The target is ribosomal RNA small subunit methyltransferase G from Sphingomonas: MTEDEARDWVSQHFGDDGLAAMRQLVEIVTAESAQQNLVAPSTLSAMWTRHVVDSAQLLMLASKDAGVWLDIGSGAGFPGLVIAALTDRPVCLVEPRRRRADFLVQAAEAMGVGERVTVKCARIEDVLVDARIISARAVASLDSLFAWGAKCASSATCWILPKGRTALADVAAAQLAWDGVFHVEHSITDPDSLIVLASGVTRR

The starting binder is a nanobody (VHH): EVQLVESGGGLVQPGRSLTLSCAASGFTLGDYVMGWYRQAPGKQRELVAAIYLTVVVYADSVKGRFTISRDNAKNSIYLQMNSLRPEDTALYYCAAGEDVFKPAYWGQGTQVTVSS

Folding the sequences together gives this model.
Amino acid sequence: MTEDEARDWVSQHFGDDGLAAMRQLVEIVTAESAQQNLVAPSTLSAMWTRHVVDSAQLLMLASKDAGVWLDIGSGAGFPGLVIAALTDRPVCLVEPRRRRADFLVQAAEAMGVGERVTVKCARIEDVLVDARIISARAVASLDSLFAWGAKCASSATCWILPKGRTALADVAAAQLAWDGVFHVEHSITDPDSLIVLASGVTRR
Amino acid sequence: EVQLVESGGGLVQPGRSLTLSCAASGFTLGDYVMGWYRQAPGKQRELVAAIYLTVVVYADSVKGRFTISRDNAKNSIYLQMNSLRPEDTALYYCAAGEDVFKPAYWGQGTQVTVSS
Repeated sequence: MTEDEARDWVSQHFGDDGLAAMRQLVEIVTAESAQQNLVAPSTLSAMWTRHVVDSAQLLMLASKDAGVWLDIGSGAGFPGLVIAALTDRPVCLVEPRRRRADFLVQAAEAMGVGERVTVKCARIEDVLVDARIISARAVASLDSLFAWGAKCASSATCWILPKGRTALADVAAAQLAWDGVFHVEHSITDPDSLIVLASGVTRR
Repeated sequence: EVQLVESGGGLVQPGRSLTLSCAASGFTLGDYVMGWYRQAPGKQRELVAAIYLTVVVYADSVKGRFTISRDNAKNSIYLQMNSLRPEDTALYYCAAGEDVFKPAYWGQGTQVTVSS
């Protein structure tokens, strides 16, 4: 997917308002990346594909209900701020690093979504939120993510977890310790990436 | 020595079904991600479906029509292809690897032709 195709995709699915919101987010993240490492530098020339559409595609996989979307390890705001800007859902962003959490607050306010976005400057293990959807782009095993986010999950919770090329093996490994319904989907932005969907996740 | 031998290809009419089989030898199925790939004339090889233990993934173009399965006792995987279309015409390969994107071992392929 090229950067032009990514912008077209956003316009098609979220309209001109969605495109404008994502353009603002790209500008905010790019400017802050000059001062701290928000995104991998190699992705700065591909922000729309590698971050915007890579995040927004998760909305195509999510239930449409109005429950809280919890994003673990939000970092630069991907996927969390994309979700907040492109939906009306309440969004909780969990980011343990103070400077990044402060950036997320400022970015959400600048984008006009501050009333719907809660930023928790904490480790996920210390967060209590009743989440309907849990996302994470952080590099961690599924076992770790399920264990860390367990206090925030219920039987109604759907996990939407972008993984890499090893997603099938990652799910199989997690199933040794966790029951649930698991699906694997293709990423539309990266031909070598897969997305794990999990629901009803409980320790075996 | 690792070998993958496909069978079950042929000529079929649109809307009909075929089952492909892939017999593996020289390794245990559970040790690898197993998959079906296809290559139409003039096109790049693409993933059709993959399986690791009980976990599966499908190409979007075949979801709801194709089903991958495995039989550990026969050390084999299968591809049930229903509601076949002319665009499903391709050489179908069985493959094995550590992930779905860069298989290490390939079969010789079996031709599927869906005549319009």

The site combines a helical face of the target (L168, A169, V171, A172, Q175), strand residues (V184, E185, H186, L194) and loop residues (R165, P191, D192, S193). Numbering is sequential along each chain and follows no antibody scheme.

In the binder's CDR2, Y52 and V55 rest on the helix, V57 spans helix and strand, and the Y58 backbone hydrogen-bonds to target H186. In CDR3, F101 lies against the target's loops and L194, while D99 forms a salt bridge with target R165 and K102 brings a like charge near it. In the framework, K63 pairs with target E185, which also has the binder's acidic D60 nearby.

All structures here, and all verdicts on whether a mutation helps, hurts or leaves binding alone, are computed rather than measured. Each variant is compared with its parent, the best design up to that point.

## Variant 1: V100P

What happens when proline replaces V100 in CDR3?

Prediction: Predicted affinity rises, and V100P is carried forward. The valine only grazes target L168 and L194, and the proline grazes R165 instead. Next door, binder F101 trades contact with target P191 for H186. Proline restricts the backbone, so the gain may come from loop shape more than from its own contacts.

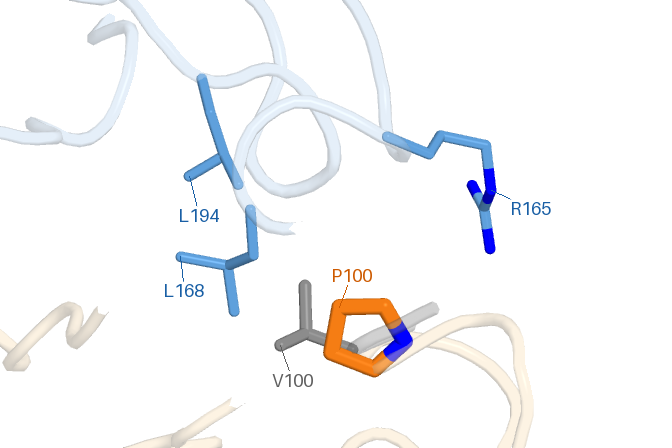
V100P with target R165, L168 and L194, showing the old side chain in gray, the new one in orange and target residues in blue. Only one of the repeated predictions is pictured each time, with dashes for its possible hydrogen bonds; the text follows the consensus of the predictions, so the two can differ.

## Variant 2: I51W+P100D

How does the binder fare with tryptophan at 51 in CDR2 and aspartate at 100 in CDR3?

Prediction: It is a far poorer predicted binder. In the parent, I51 lightly touches target L168, as P100 does R165. The variant cannot be placed reliably on the target. Tryptophan's bulk may distort CDR2, or losing proline may loosen CDR3, but the effects cannot be separated.

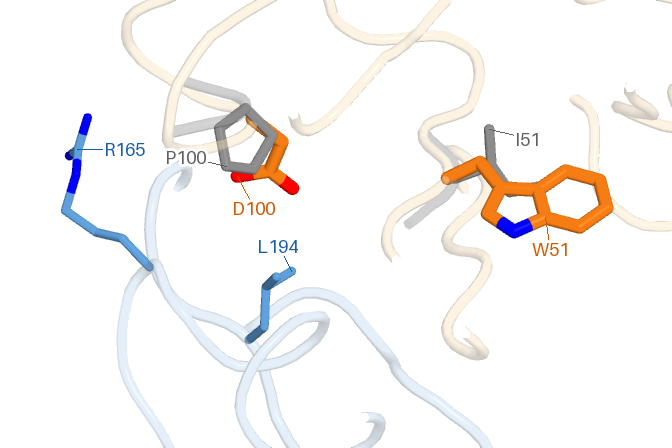
I51W+P100D laid onto the parent's pose, with target R165 and L194.

## Variant 3: A59L

Does a leucine in place of A59 in CDR2 make a difference?

Prediction: Predicted affinity is essentially unchanged, and the parent stays. Leucine, like alanine, only brushes target H186. There appears to be room for the longer side chain, but it finds nothing more to hold.

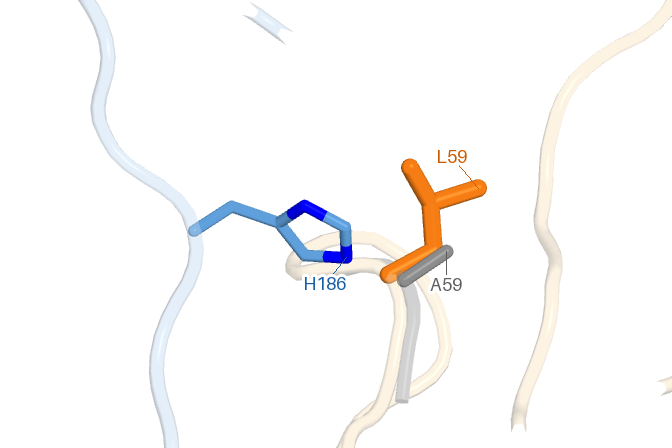
A59L beside target H186.

## Variant 4: T54S+F101P

What follows from serine at 54 in CDR2 together with proline at 101 in CDR3?

Prediction: The calculation strongly disfavors the pair. Binder T54 hardly reaches target Q175, whereas F101 lies against R165, H186, D192 and L194. No dependable bound structure emerges for the variant. Loss of the aromatic ring is the likelier cause, though neither mutation is tested alone.

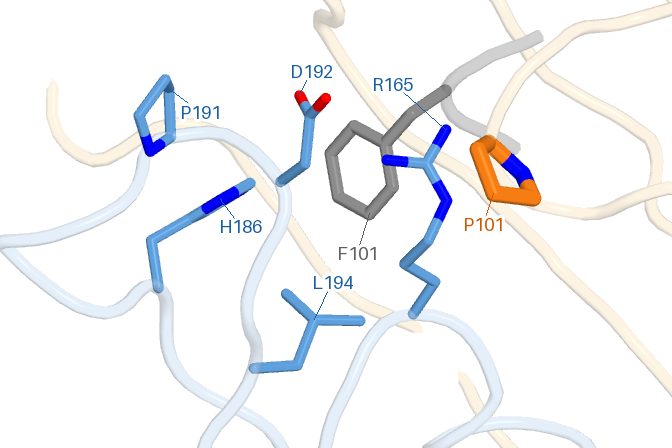
F101P laid onto the parent's pose, with target R165, H186, P191, D192 and L194.

## Variant 5: A59I

What does isoleucine do at CDR2 position 59?

Prediction: Predicted affinity falls. Isoleucine makes fuller contact with target H186 than alanine does, so the contacts do not explain the loss. Since leucine is tolerated, isoleucine's branch at the beta carbon, next to the backbone, may be the difficulty.

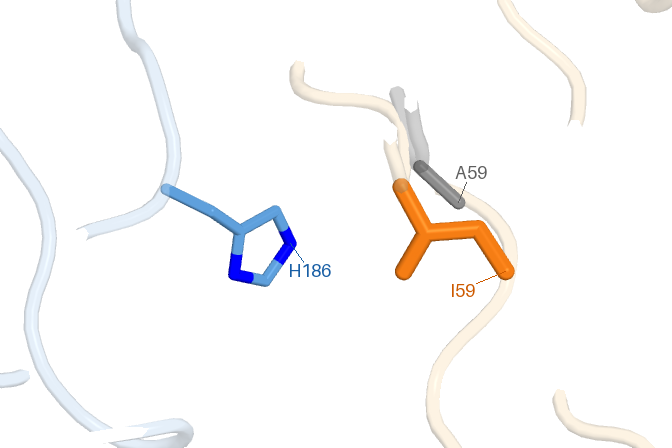
A59I beside target H186.

## Variant 6: Y58H

How does exchanging Y58 for histidine in CDR2 turn out?

Prediction: The calculation rates the two about equally, and Y58 stays. In this parent and in the variant, residue 58 makes only glancing contact with target H186. Its hydrogen bond in the starting design uses the backbone, which also suggests that the choice of ring matters little.

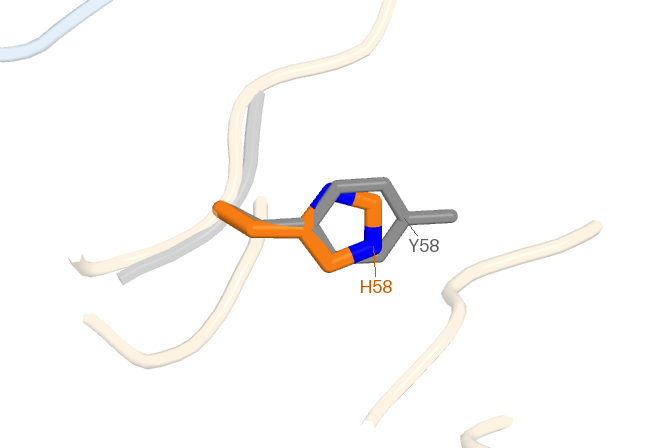
Y58H, with no target residue close enough to be drawn.

## Variant 7: V55W

What is the effect of tryptophan in place of V55 in CDR2?

Prediction: Predicted affinity falls sharply. Valine nestles against L168, V171 and A172 on the target helix, while the tryptophan variant has no well-defined position on the target. Both residues are hydrophobic, so size is the probable problem: a patch that suits valine may not accommodate an indole ring.

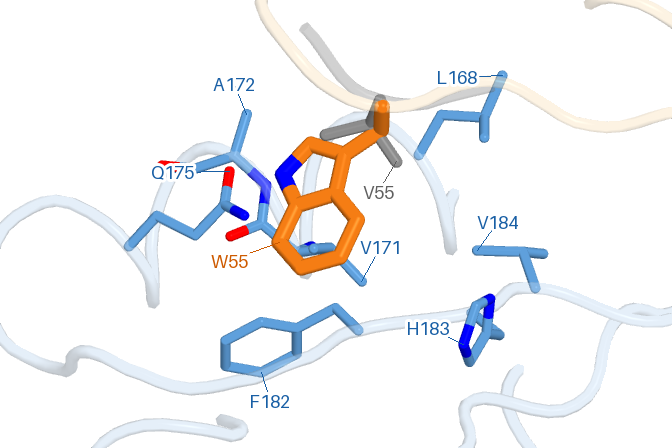
V55W laid onto the parent's pose, with target residues including L168, V171, A172 and Q175.

## Variant 8: V57E

What if V57 in CDR2 becomes glutamate?

Prediction: V57E is a much poorer predicted binder. Valine sits among target L168, V184 and H186, and with glutamate the complex is too uncertain to read. A carboxylate in this largely nonpolar spot would probably give up its water without enough compensation, and target E185 could repel it.

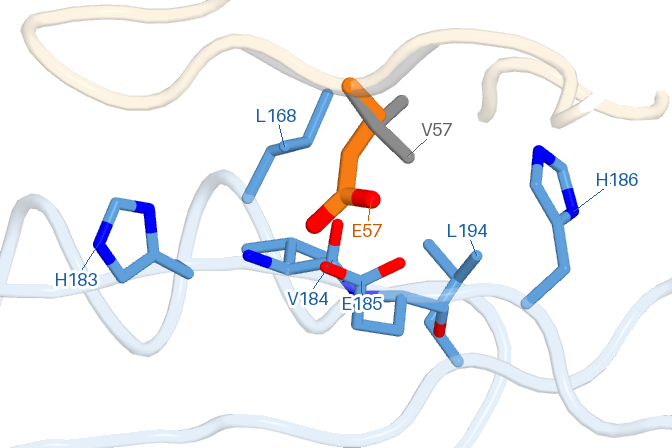
V57E laid onto the parent's pose, with target residues including L168, V184, E185 and H186.

## Variant 9: F101K

How does lysine compare with phenylalanine at CDR3 position 101?

Prediction: Lysine is heavily disfavored by the calculation. The parent's ring meets target R165, H186, D192 and L194, and this mutation alone leaves no trustworthy binding arrangement. Lysine could in principle pair with D192, but it lacks a flat hydrophobic face and would bring positive charge near R165. Either might explain the loss.

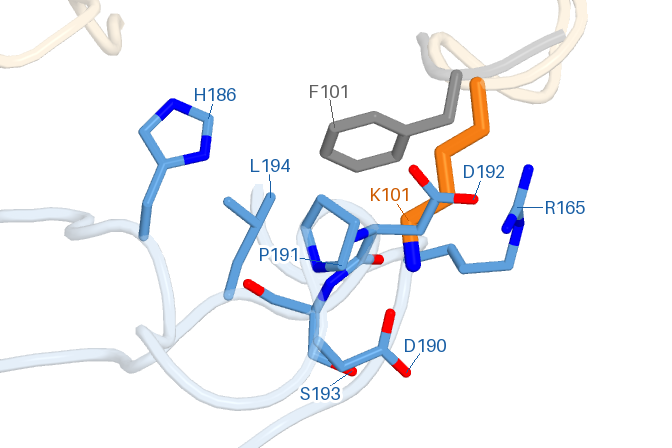
F101K laid onto the parent's pose, with target residues including R165, H186, D192 and L194.

## Variant 10: D99E+F101R

What comes of glutamate at 99 and arginine at 101, both in CDR3?

Prediction: Predicted affinity drops a long way. In the parent, D99 rests against target R165 and forms a salt bridge with it, and F101 touches the same arginine. The variant's contacts cannot be assigned with confidence. Glutamate keeps the charge but lengthens the reach, while arginine resembles the lysine of F101K. That casts suspicion on F101R without clearing D99E.

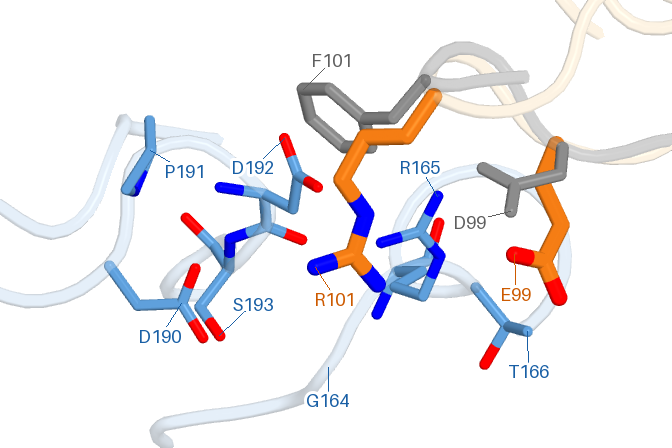
D99E+F101R laid onto the parent's pose, with target residues including R165, P191 and D192.

## Variant 11: A59T

Where does threonine at CDR2 position 59 leave the binder?

Prediction: It is a poorer predicted binder than the parent. Threonine and alanine both just skim target H186, so the contacts offer no explanation. Threonine does share beta branching with isoleucine, which supports the inference that this position prefers no branch beside the backbone.

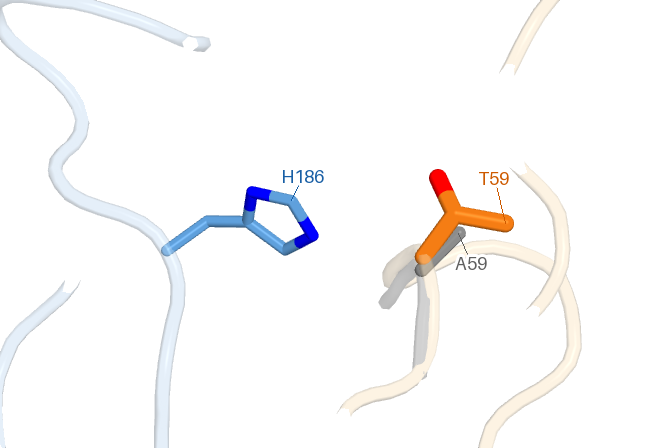
A59T beside target H186.

## Variant 12: V55L+D99Y

What happens with leucine at 55 in CDR2 and tyrosine at 99 in CDR3?

Prediction: The calculation disfavors this variant by a wide margin. The parent fits V55 against the target helix and pairs D99 with target R165, but the variant yields no convincing complex. Tyrosine cannot make that salt bridge, and leucine may crowd the helix, as suspected for tryptophan. Either mutation, or both, could be responsible.

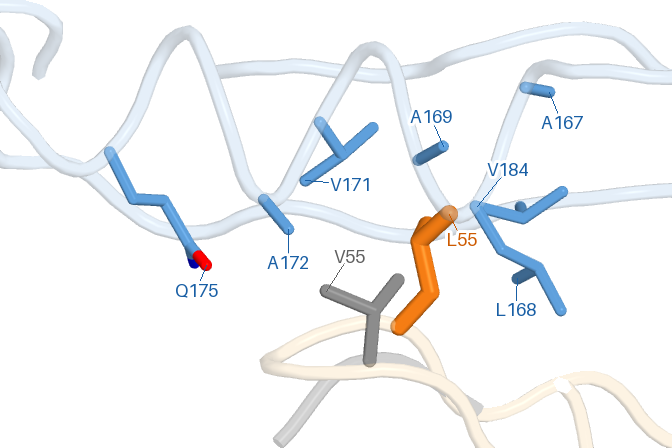
V55L laid onto the parent's pose, with target residues including L168, V171 and A172.

## Variant 13: A59L+E98P

What results from leucine at 59 in CDR2 and proline at 98 in CDR3?

Prediction: This is a better predicted binder, and both mutations join V100P in the parent. Residue 59 still only brushes target H186, and residue 98 has no persistent target contact before or after. A59L alone is neutral, which points to E98P, by itself or in combination. The contacts do not account for the gain, though proline may help hold CDR3 in a suitable shape.

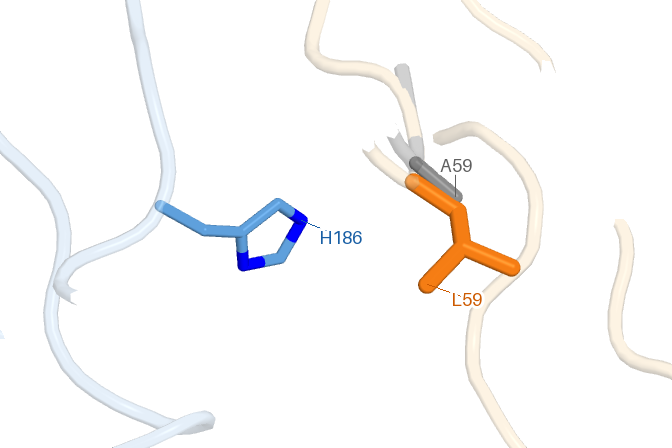
A59L shown with target H186.

## Variant 14: K102T

How does the binder respond when K102 in CDR3 becomes threonine?

Prediction: The calculation favors K102T, which is carried forward. Lysine scarcely touches target R165 and shares its positive charge, whereas neutral threonine hydrogen-bonds to it. Replacing a possible repulsion with a polar bond plausibly explains the gain. Elsewhere, the Y58 backbone regains its hydrogen bond to target H186, D99 settles against R165 and P100 against L168, while F101 loses contact with H186.

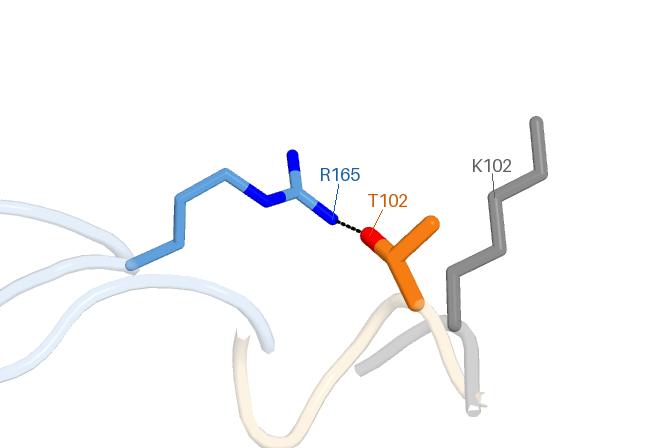
K102T beside target R165.

## Variant 15: L53E

What does glutamate do in place of L53 in CDR2?

Prediction: Predicted affinity holds roughly steady, and L53 stays. Leucine grazes target A172, and glutamate lies more fully against it to no evident benefit. This position may be exposed enough for the charge to remain in water.

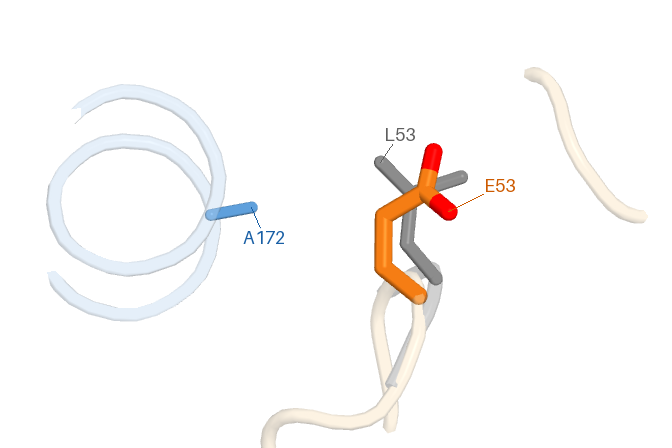
L53E beside target A172.

## Variant 16: Y52H+F101R

How do histidine at 52 in CDR2 and arginine at 101 in CDR3 fare together?

Prediction: They give a far poorer predicted binder. In the parent, Y52 covers target L168, A169 and A172, and F101 meets R165, D192 and L194. The variant's placement is unresolved. Histidine would offer the helix a smaller, more polar ring, but every variant lacking F101 does badly, so the cost of Y52H itself is unknown.

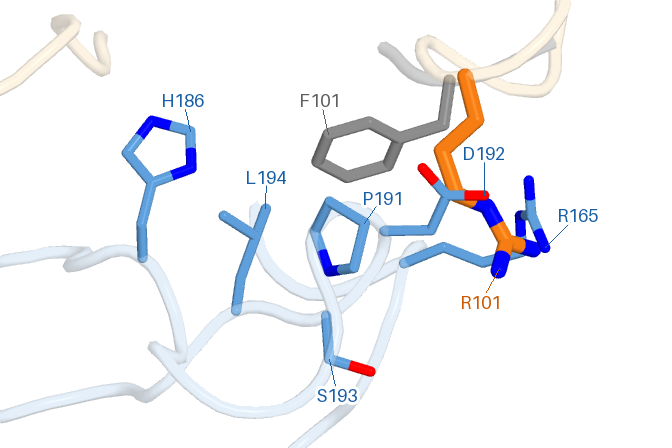
F101R laid onto the parent's pose, with target residues including R165, D192 and L194.

## Variant 17: V57I

What changes when V57 in CDR2 becomes isoleucine?

Prediction: Predicted affinity falls, and V57 stays. Isoleucine keeps valine's contacts with target L168, V184 and H186 and adds E185 and L194. Touching more of the target need not mean fitting it better: the extra carbon may strain a space that valine already fills.

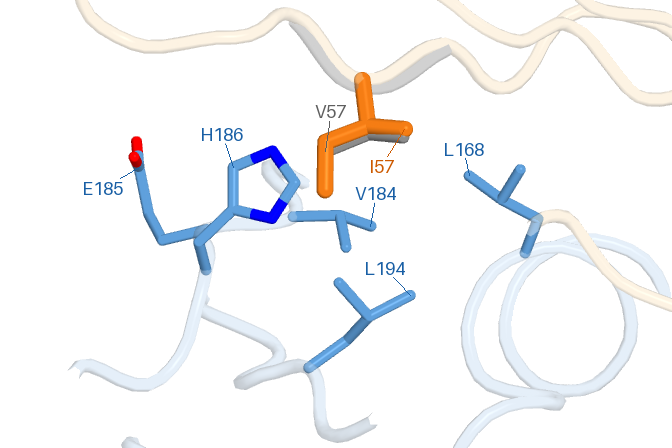
V57I with target L168, V184, E185, H186 and L194.

## What the predictions favor

The best design is A59L+E98P+V100P+K102T, a far better predicted binder than the start, with a confidently modelled interface: EVQLVESGGGLVQPGRSLTLSCAASGFTLGDYVMGWYRQAPGKQRELVAAIYLTVVVYLDSVKGRFTISRDNAKNSIYLQMNSLRPEDTALYYCAAGPDPFTPAYWGQGTQVTVSS

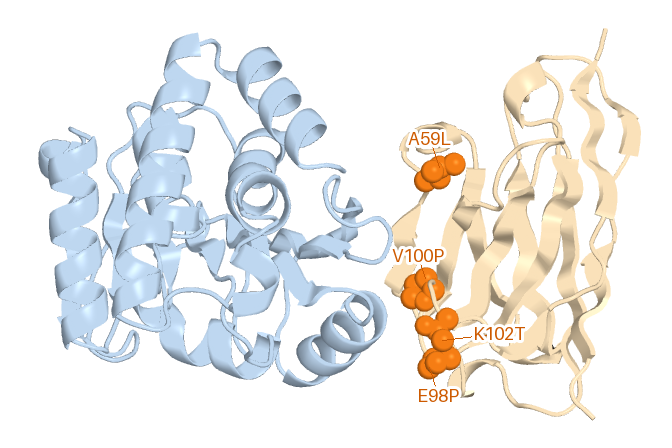
The whole final complex, with the target in pale blue, the binder in pale orange and the side chains of A59L+E98P+V100P+K102T as orange spheres.

Around target L168, the predictions favor closely fitted hydrophobic side chains from CDR2. Binder Y52 lies on the helix, and compact valines suit positions 55 and 57. Avoid great bulk at 55, and either negative charge or extra length at 57. Along the target strand, the best design keeps the backbone hydrogen bond from Y58 to H186 and the salt bridge from K63 to E185.

Around target R165, they favor a CDR3 with an acidic D99, an aromatic F101 and a neutral hydrogen-bonding residue such as threonine at 102. Avoid positive side chains at 101 and 102. Prolines at 98 and 100 are also favored, possibly because they shape the loop.

At the margins, the calculation tolerates glutamate at binder position 53, histidine at 58, and alanine or leucine at 59, but disfavors the beta-branched isoleucine and threonine at 59.